The surface that this nanobody covers on its target, a thioredoxin family protein from an unclassified Microbulbifer, consists of a largely hydrophobic helical stretch, the loop leading into it and a neighbouring loop from later in the chain. All structures and outcomes here are computed, and none has been measured in an experiment.

Target sequence: MEGGEQPAEMAYDWHRYDKALLTEALDNGRPVFIDYTAAWCITCQVNKKLVLDTPSVQALFKKNNVLLIRADWTRYNPEITQALQNLGRNSVPVYAWYPAGEKKPELLPPLLQESLIAALFSKHLTVNSEDG

Starting nanobody: QVQLQESGGGLVQAGGSLRLSCAASGTIYRILVGGWYRQAPGKERELVAGIYTKRGPAYADSVKGRFTISRDNAKNTVYLQMNSLKPEDTAVYYCAVTVTESVSSPDYGEYWGQGTQVTVSS

Computed backbone of the complex, before any changes:
């Protein structure tokens, strides 16, 4: 019976911005991807709909145990403004990637595509496969 | 300040074609993203197509293979060629751009057109 009630679709498990959640994940060495976004941001919405929220990209994030945080800056929320400023930014989109075991993020380009996301897990996720 | 001027909308029979144009003028160092949204009555606004500076274009699944987005950087103009139109494509189409106004800042300006009606009759 597949007609059971489903609270939220598990494939798109974005958390709202929560500094305590982020800190806990980083302390545990979990990879984190933060999507700093706003409803008025066309680039953000293009990236979201055509890249970040697609089944293929979501599967990559799930396969690699990535904590997904979507920081909604539509109304210039002060906590998110401060987080952006700590990254040297005062606009969106900003994509902050924390590889496993890292507490300093890599900032991705504002123009996303699936291959860019896939590359996070094959070449830029950690060290080379030989781990030197 | 940046202003967008849209043109090319109208009424067309199913199977027909239209070409939308969106010309950006004003204080523009560089257009990072140009794109088109659409909103049908009673529906949420959805992204139709986006075109990036250094990447190929991106499309919503519902329009892939039928619509082509392109840009003319010398004219700061974004185009949407719409072929094989269906009644479900009926909507107000909005152009939007993300621009940089300065070389030295990562900040972006976001601008929207006023919309142009596309009506596809069956």
């Amino acid at each position: 019976m597949e007609g059971g009630e489903q609270p939220a679709e598990m494939a798109y498990d974005w958390h709202r911005y929560d500094k305590a959640l982020l800190t806990e994940a980083l302390d545990n060495g979990r990879p984190v991807f933060i999507d700093y976004t706003a409803a008025w941001c066309i680039t953000c919405q293009v990236n979201k709909k055509l890249v970040l929220d697609t089944p293929s990209v979501q599967a990559l994030f799930k396969k690699n145990n990535v904590l997904l945080i979507r920081a909604d800056w539509t109304r210039y929320n002060p906590e998110i403004t401060q987080a952006l400023q700590n990254l040297g930014r005062n606009s969106v989109p900003v994509y902050a990637w924390y590889p496993a075991g890292e507490k300093k993020p890599e900032l991705l380009p504002p123009l996303l595509q699936e291959s860019l996301i896939a590359a996070l897990f094959s070449k830029h996720l950690t060290v080379n496969s030989e781990d030197g | 300040q940046v202003q967008l001027q849209e043109s090319g909308g109208g009424l067309v029979q199913a199977g027909g074609s239209l070409r939308l144009s969106c010309a950006a003028s004003g204080t523009i160092y560089r257009i990072l993203v140009g794109g088109w949204y659409r909103q049908a009555p009673g529906k949420e606004r959805e992204l139709v197509a986006g075109i990036y500076t250094k990447r190929g274009p991106a499309y919503a699944d519902s329009v892939k293979g039928r619509f082509t987005i392109s840009r003319d950087n010398a004219k700061n103009t974004v185009y949407l060629q719409m072929n094989s139109l269906k009644p479900e494509d009926t909507a107000v189409y909005y152009c939007a751009v993300t621009v940089t106004e300065s070389v030295s800042s990562p900040d972006y300006g976001e601008y929207w057109g006023q919309g142009t009606q596309v009506t596809v009759s069956s």

Numbering is sequential along each chain, rather than by an antibody scheme. Mutations are always in the binder, and each mutant is built from and compared with the current lead, initially the starting design.

The first mutant, Y59A with D107E and Y108R, ranks worse. In the lead, binder Y108 rests against target P110, D107 grazes target N90 and S91, and Y59 has no stable contact. Arginine may suit the proline less well, but the mutant cannot be placed reliably on the target.

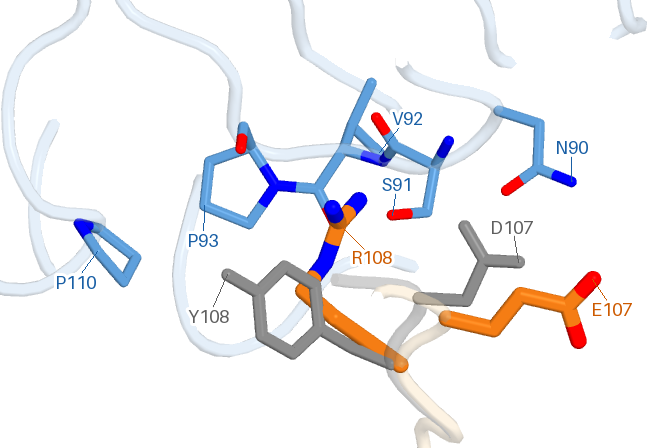
Y108R and D107E, overlaid on the earlier pose near target N90, S91 and P110, with old side chains gray, new ones orange and target residues blue. These views use one predicted model apiece and draw its polar contacts as dashes; the discussion ignores those that don't recur across predictions.

V33A with T98I is expected to hurt binding. Both original CDR residues meet target T43, V33 by packing and T98 by a hydrogen bond. Alanine offers less surface and isoleucine lacks a hydroxyl, though an uncertain pose leaves either explanation untested.

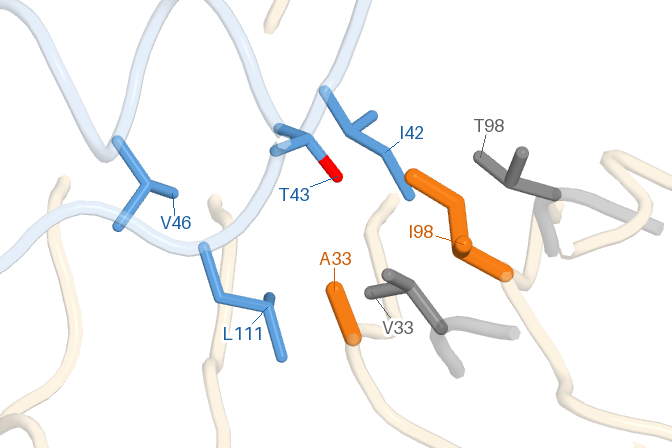
T98I and V33A beside target I42, T43 and V46.

Predicted binding is weaker with T53I, R55K and T98I. Binder T53 has no lasting contact and R55 only brushes target Q113, so T98 is the only one with a substantial contact to lose. No dependable pose emerges.

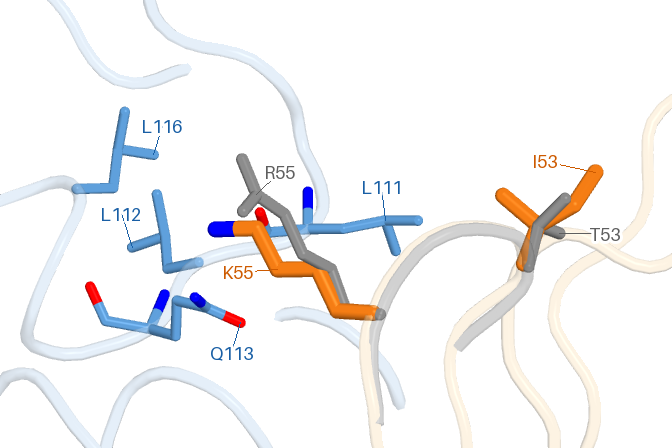
R55K and T53I, overlaid on the earlier pose near target L111, L112 and Q113.

With V33S, Y108R and E110R, predicted affinity falls sharply. The original residues lie against target T43, P110 and W40, respectively. Added polarity and positive charge may suit these largely nonpolar partners poorly, but the new contacts are unresolved.

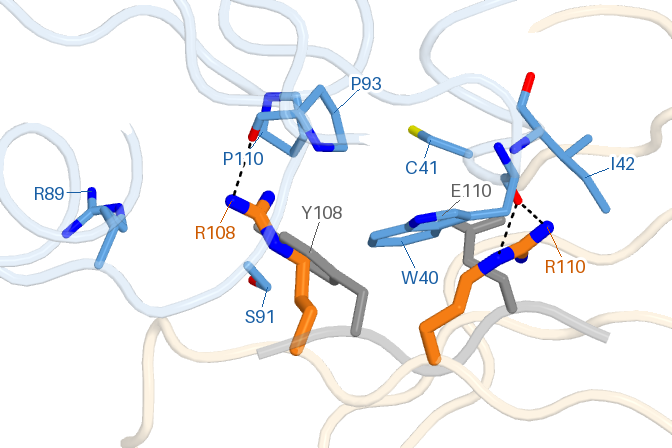
Y108R and E110R near target W40, R89 and P110.

The combination of Y59N, T98I and E110Y ranks far worse. It removes the hydroxyl that bonds to target T43 and replaces the glutamate beside target W40 with a bulky ring. The model finds no convincing placement.

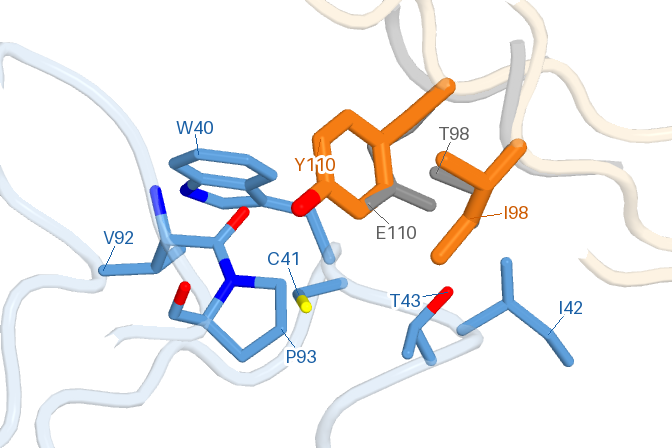
E110Y and T98I, overlaid on the earlier pose near target W40, I42 and T43.

A58S with Y108F is predicted to impair binding. The first mutation adds a hydroxyl where alanine meets target L50, and the second removes one from the ring at target P110. Modest as both are, the pose becomes uncertain.

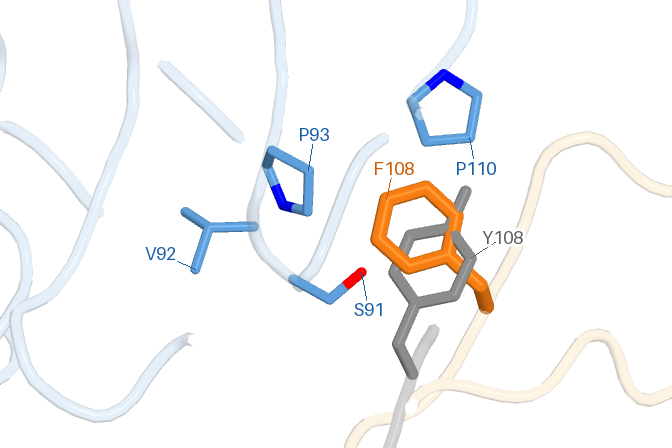
Y108F near target S91, P93 and P110.

Predicted affinity rises greatly with Y59M, P106E and G109P, and this mutant becomes the current lead. M59 just reaches target K49, position 106 loses its contact with target R89, and position 109 still has no stable partner. Elsewhere, binder Y52 gains a hydrogen bond to the target L112 backbone. The direct contacts explain little, although moving a proline may reshape CDR3.

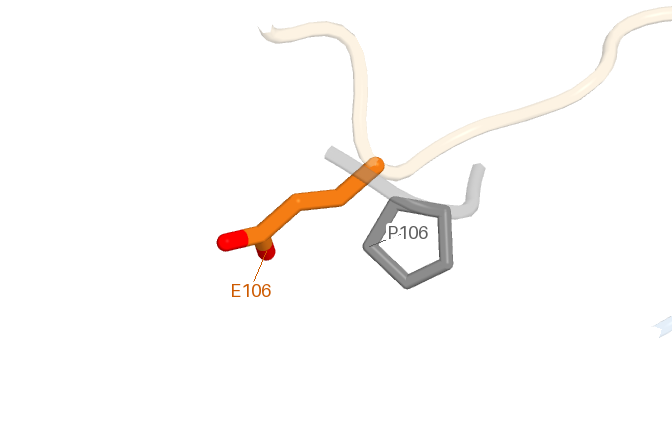
P106E, with the old binder overlaid on the new pose and no target residue near enough to draw.

G56R with E110Q ranks far better, and both mutations are carried forward. R56, like the glycine, only skims target L50. E110 now lies against target C41 and I42 and bonds to the I42 backbone; Q110 keeps these contacts and adds a backbone bond to target W40, which binder Y37 also comes to lean on. An amide can donate as well as accept hydrogen bonds, which plausibly helps, though its effect is not isolated.

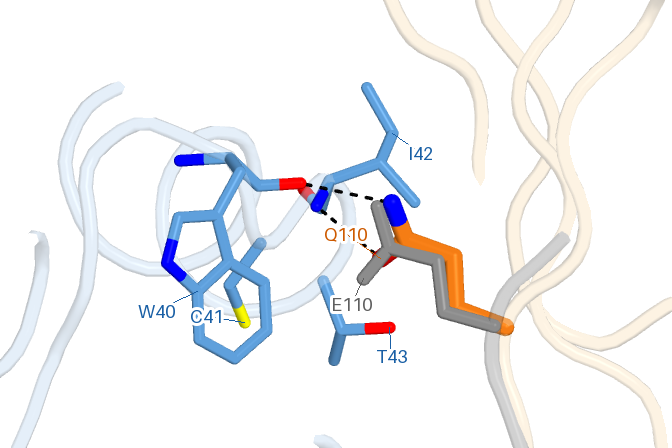
E110Q beside target W40, C41 and I42.

Predicted binding is stronger with Y52V, P57T and Y108L, which together give the new lead. V52 retains target L111 but gives up the tyrosine's contacts with V46 and L50 and its hydrogen bonds to N47. T57 remains marginal at target L50, and L108 preserves the contact with target P110. Binder R56 now lies along target L50 and bonds to the L112 backbone, perhaps using the vacated space. Binder A58 loses target V46, and binder D61 its salt bridge to target K49.

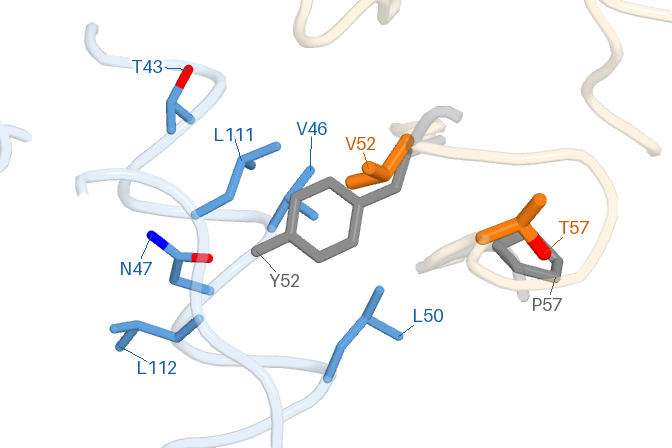
Y52V and P57T near target V46, N47, L50 and L111.

The mutant carrying G35S and A58T ranks worse. S35 still grazes target I42, and T58 keeps target K49 and L50. Despite gains elsewhere, binder V33 loses target I42, and binder Y37 loses target W40 and its backbone bond to A39. The added bulk may disturb the fit.

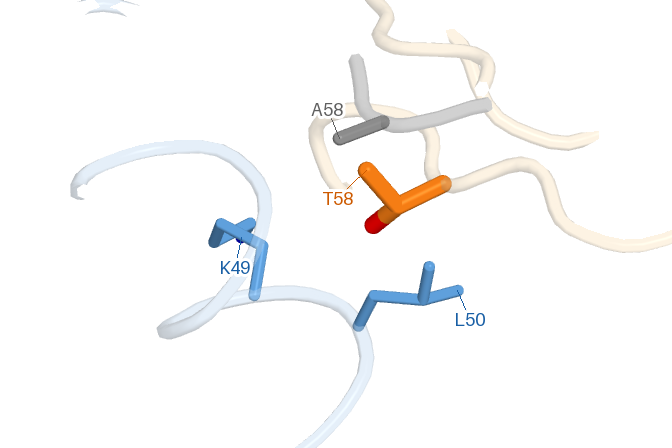
A58T beside target K49 and L50.

Predicted affinity falls with I51V, R56S and T98R. V51 loses a faint contact with target V46, while R98 keeps the bond to target T43 and adds one to the V92 backbone. S56 scarcely reaches target L50 and loses the L112 bond, a plausible cost even though the D61 salt bridge returns.

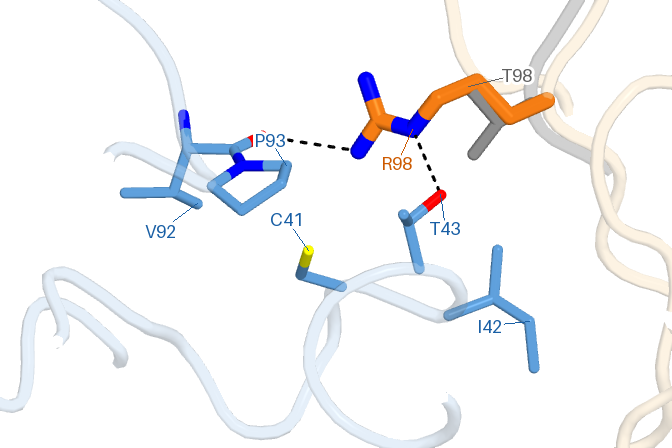
T98R near target I42, T43 and V92.

G34S, R56F and Q110D together are expected to hurt binding severely, and the pose is unresolved. Phenylalanine cannot reproduce arginine's bond to target L112, aspartate is shorter than glutamine and lacks its donor, and serine adds bulk near target I42.

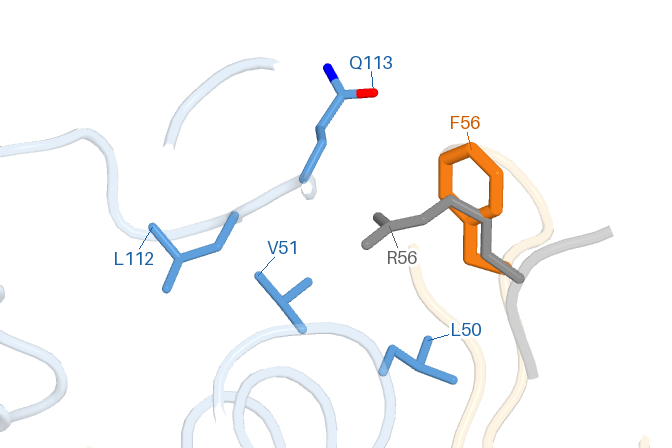
R56F, overlaid on the earlier pose near target L50, L112 and Q113.

Predicted binding is much weaker with G34K and R56W. Lysine may crowd target I42, which the glycine lightly touches, and a rigid indole may not follow arginine's path from target L50 to L112. Without a trustworthy pose, both remain inferences.

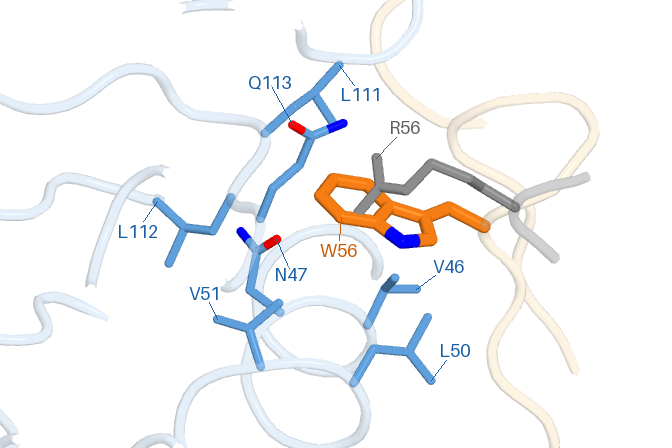
R56W near target L50, L111 and L112.

I31L, L32I and S104D leave predicted affinity essentially unchanged, and the lead stands. Binder positions 31 and 104 have no stable contact before or after. I32 meets target L111 more lightly than leucine does, at no evident cost.

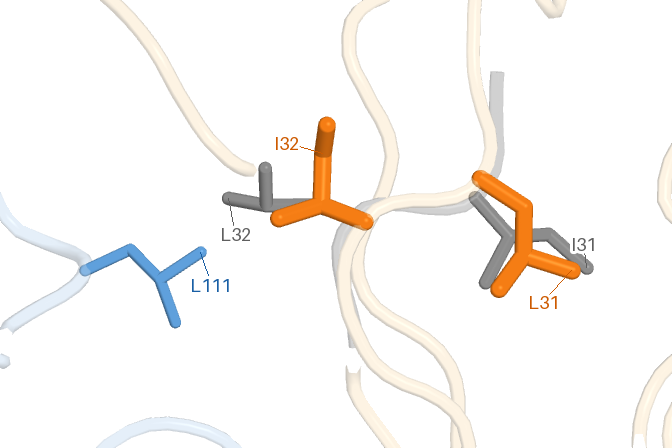
L32I and I31L near target L111.

L32F with T98V ranks about level and is not adopted. F32 extends from target L111 to P110, whereas V98 loses the hydrogen bond and only brushes target I42 and T43. Binder D61 regains target K49 and binder V33 loses target V46. Gains may offset losses, but the T43 bond appears dispensable here.

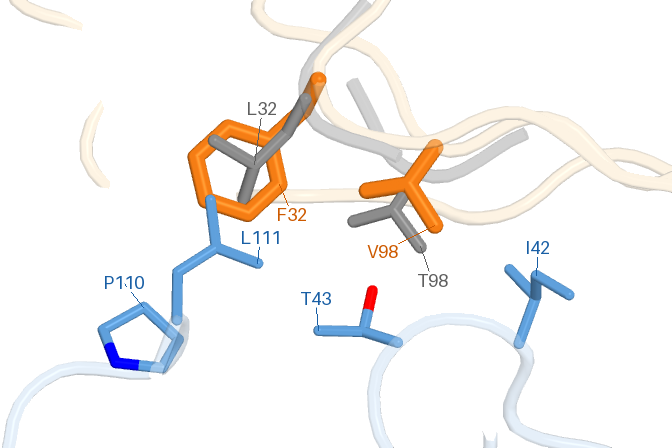
L32F and T98V near target T43, P110 and L111.

G35T with T98S is predicted to impair binding greatly. T35 grazes target I42 and V46, and S98 exchanges the T43 bond for contact with I42. The pose shifts: binder residues 101 to 103 engage the target, while binder L32, V33 and Y37 lose target L111, I42 and A39, respectively. Crowding at position 35 is a possible cause.

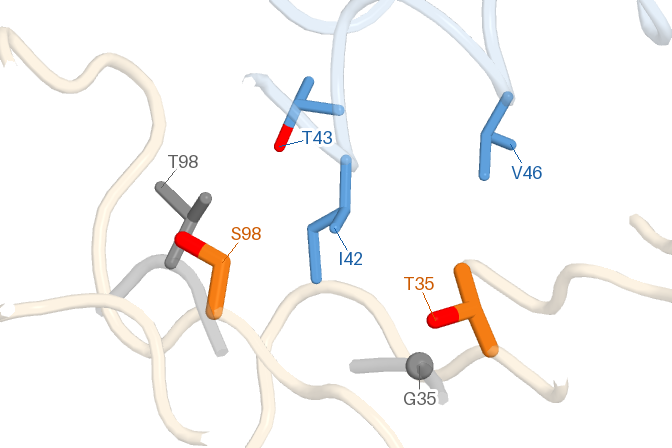
T98S and G35T beside target I42, T43 and V46.

The mutant with G35S, G50R and A58I ranks far worse. The two glycines lie near target I42, G50 also near V46, and A58 sits against target K49 and L50. Enlarging all three may keep the helix from settling, consistent with the lack of a reliable pose.

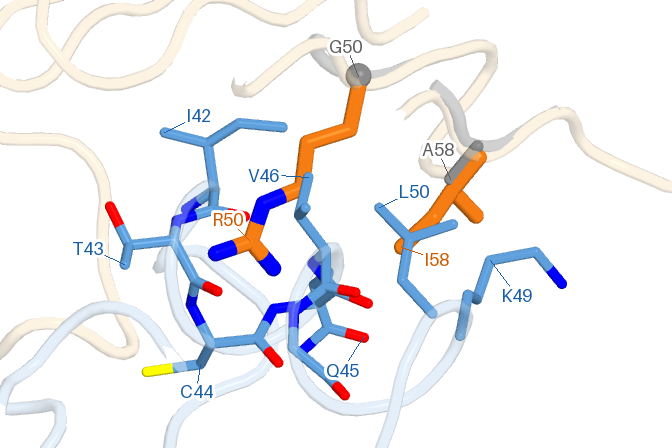
A58I and G50R, overlaid on the earlier pose near target I42, V46, K49 and L50.

Predicted affinity drops steeply with V33T, R56E and Q110Y. T33 keeps target I42 but loses T43 and V46, and E56 keeps target L50 but loses the L112 bond. Y110 lies against target W40 and C41, trading the backbone bonds to W40 and I42 for one to V92. Binder A96 and T98 also lose their partners, and new contacts elsewhere apparently fail to compensate.

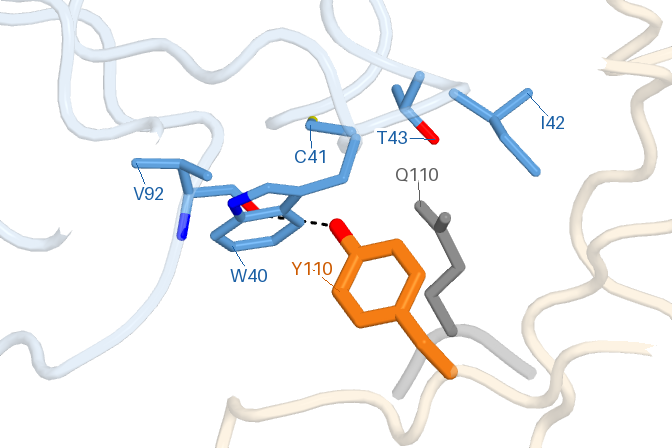
Q110Y near target W40, C41, I42 and V92.

The best design overall carries Y52V, G56R, P57T, Y59M, P106E, Y108L, G109P and E110Q. It ranks far better than the start, and its interface is predicted with confidence.

Final nanobody: QVQLQESGGGLVQAGGSLRLSCAASGTIYRILVGGWYRQAPGKERELVAGIVTKRRTAMADSVKGRFTISRDNAKNTVYLQMNSLKPEDTAVYYCAVTVTESVSSEDLPQYWGQGTQVTVSS

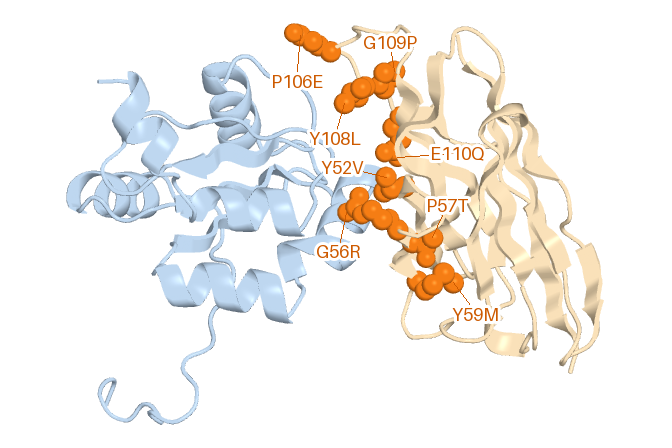
The final complex, target pale blue and binder pale orange, with side chains that differ from the start as orange spheres.

The predictions favor a binder that covers the target's nonpolar side chains and hydrogen bonds to its exposed backbone. Target I42 is central, enclosed by binder V33, Y37, A96 and Q110, while binder Y37 and W112 offer aromatic surfaces to target W40, and binder L47 meets target Q45. Hydrophobic residues at binder positions 32, 52 and 108 cover target L111 and P110, and a small alanine at 58 fits against target K49 and L50.

Among polar residues, the predictions favor glutamine at binder position 110 for the target W40 and I42 backbone, and arginine at 56, alongside valine at 52, to span target L50 and reach the L112 backbone. Threonine at 98 suits target T43, though valine is tolerated together with L32F.

The changes to avoid are enlarging binder glycines 34, 35 and 50 or A58, making V33 smaller or polar, and replacing R56 or Q110. Because every mutant combines mutations, these preferences are inferred from recurring patterns, and none is established for a single residue.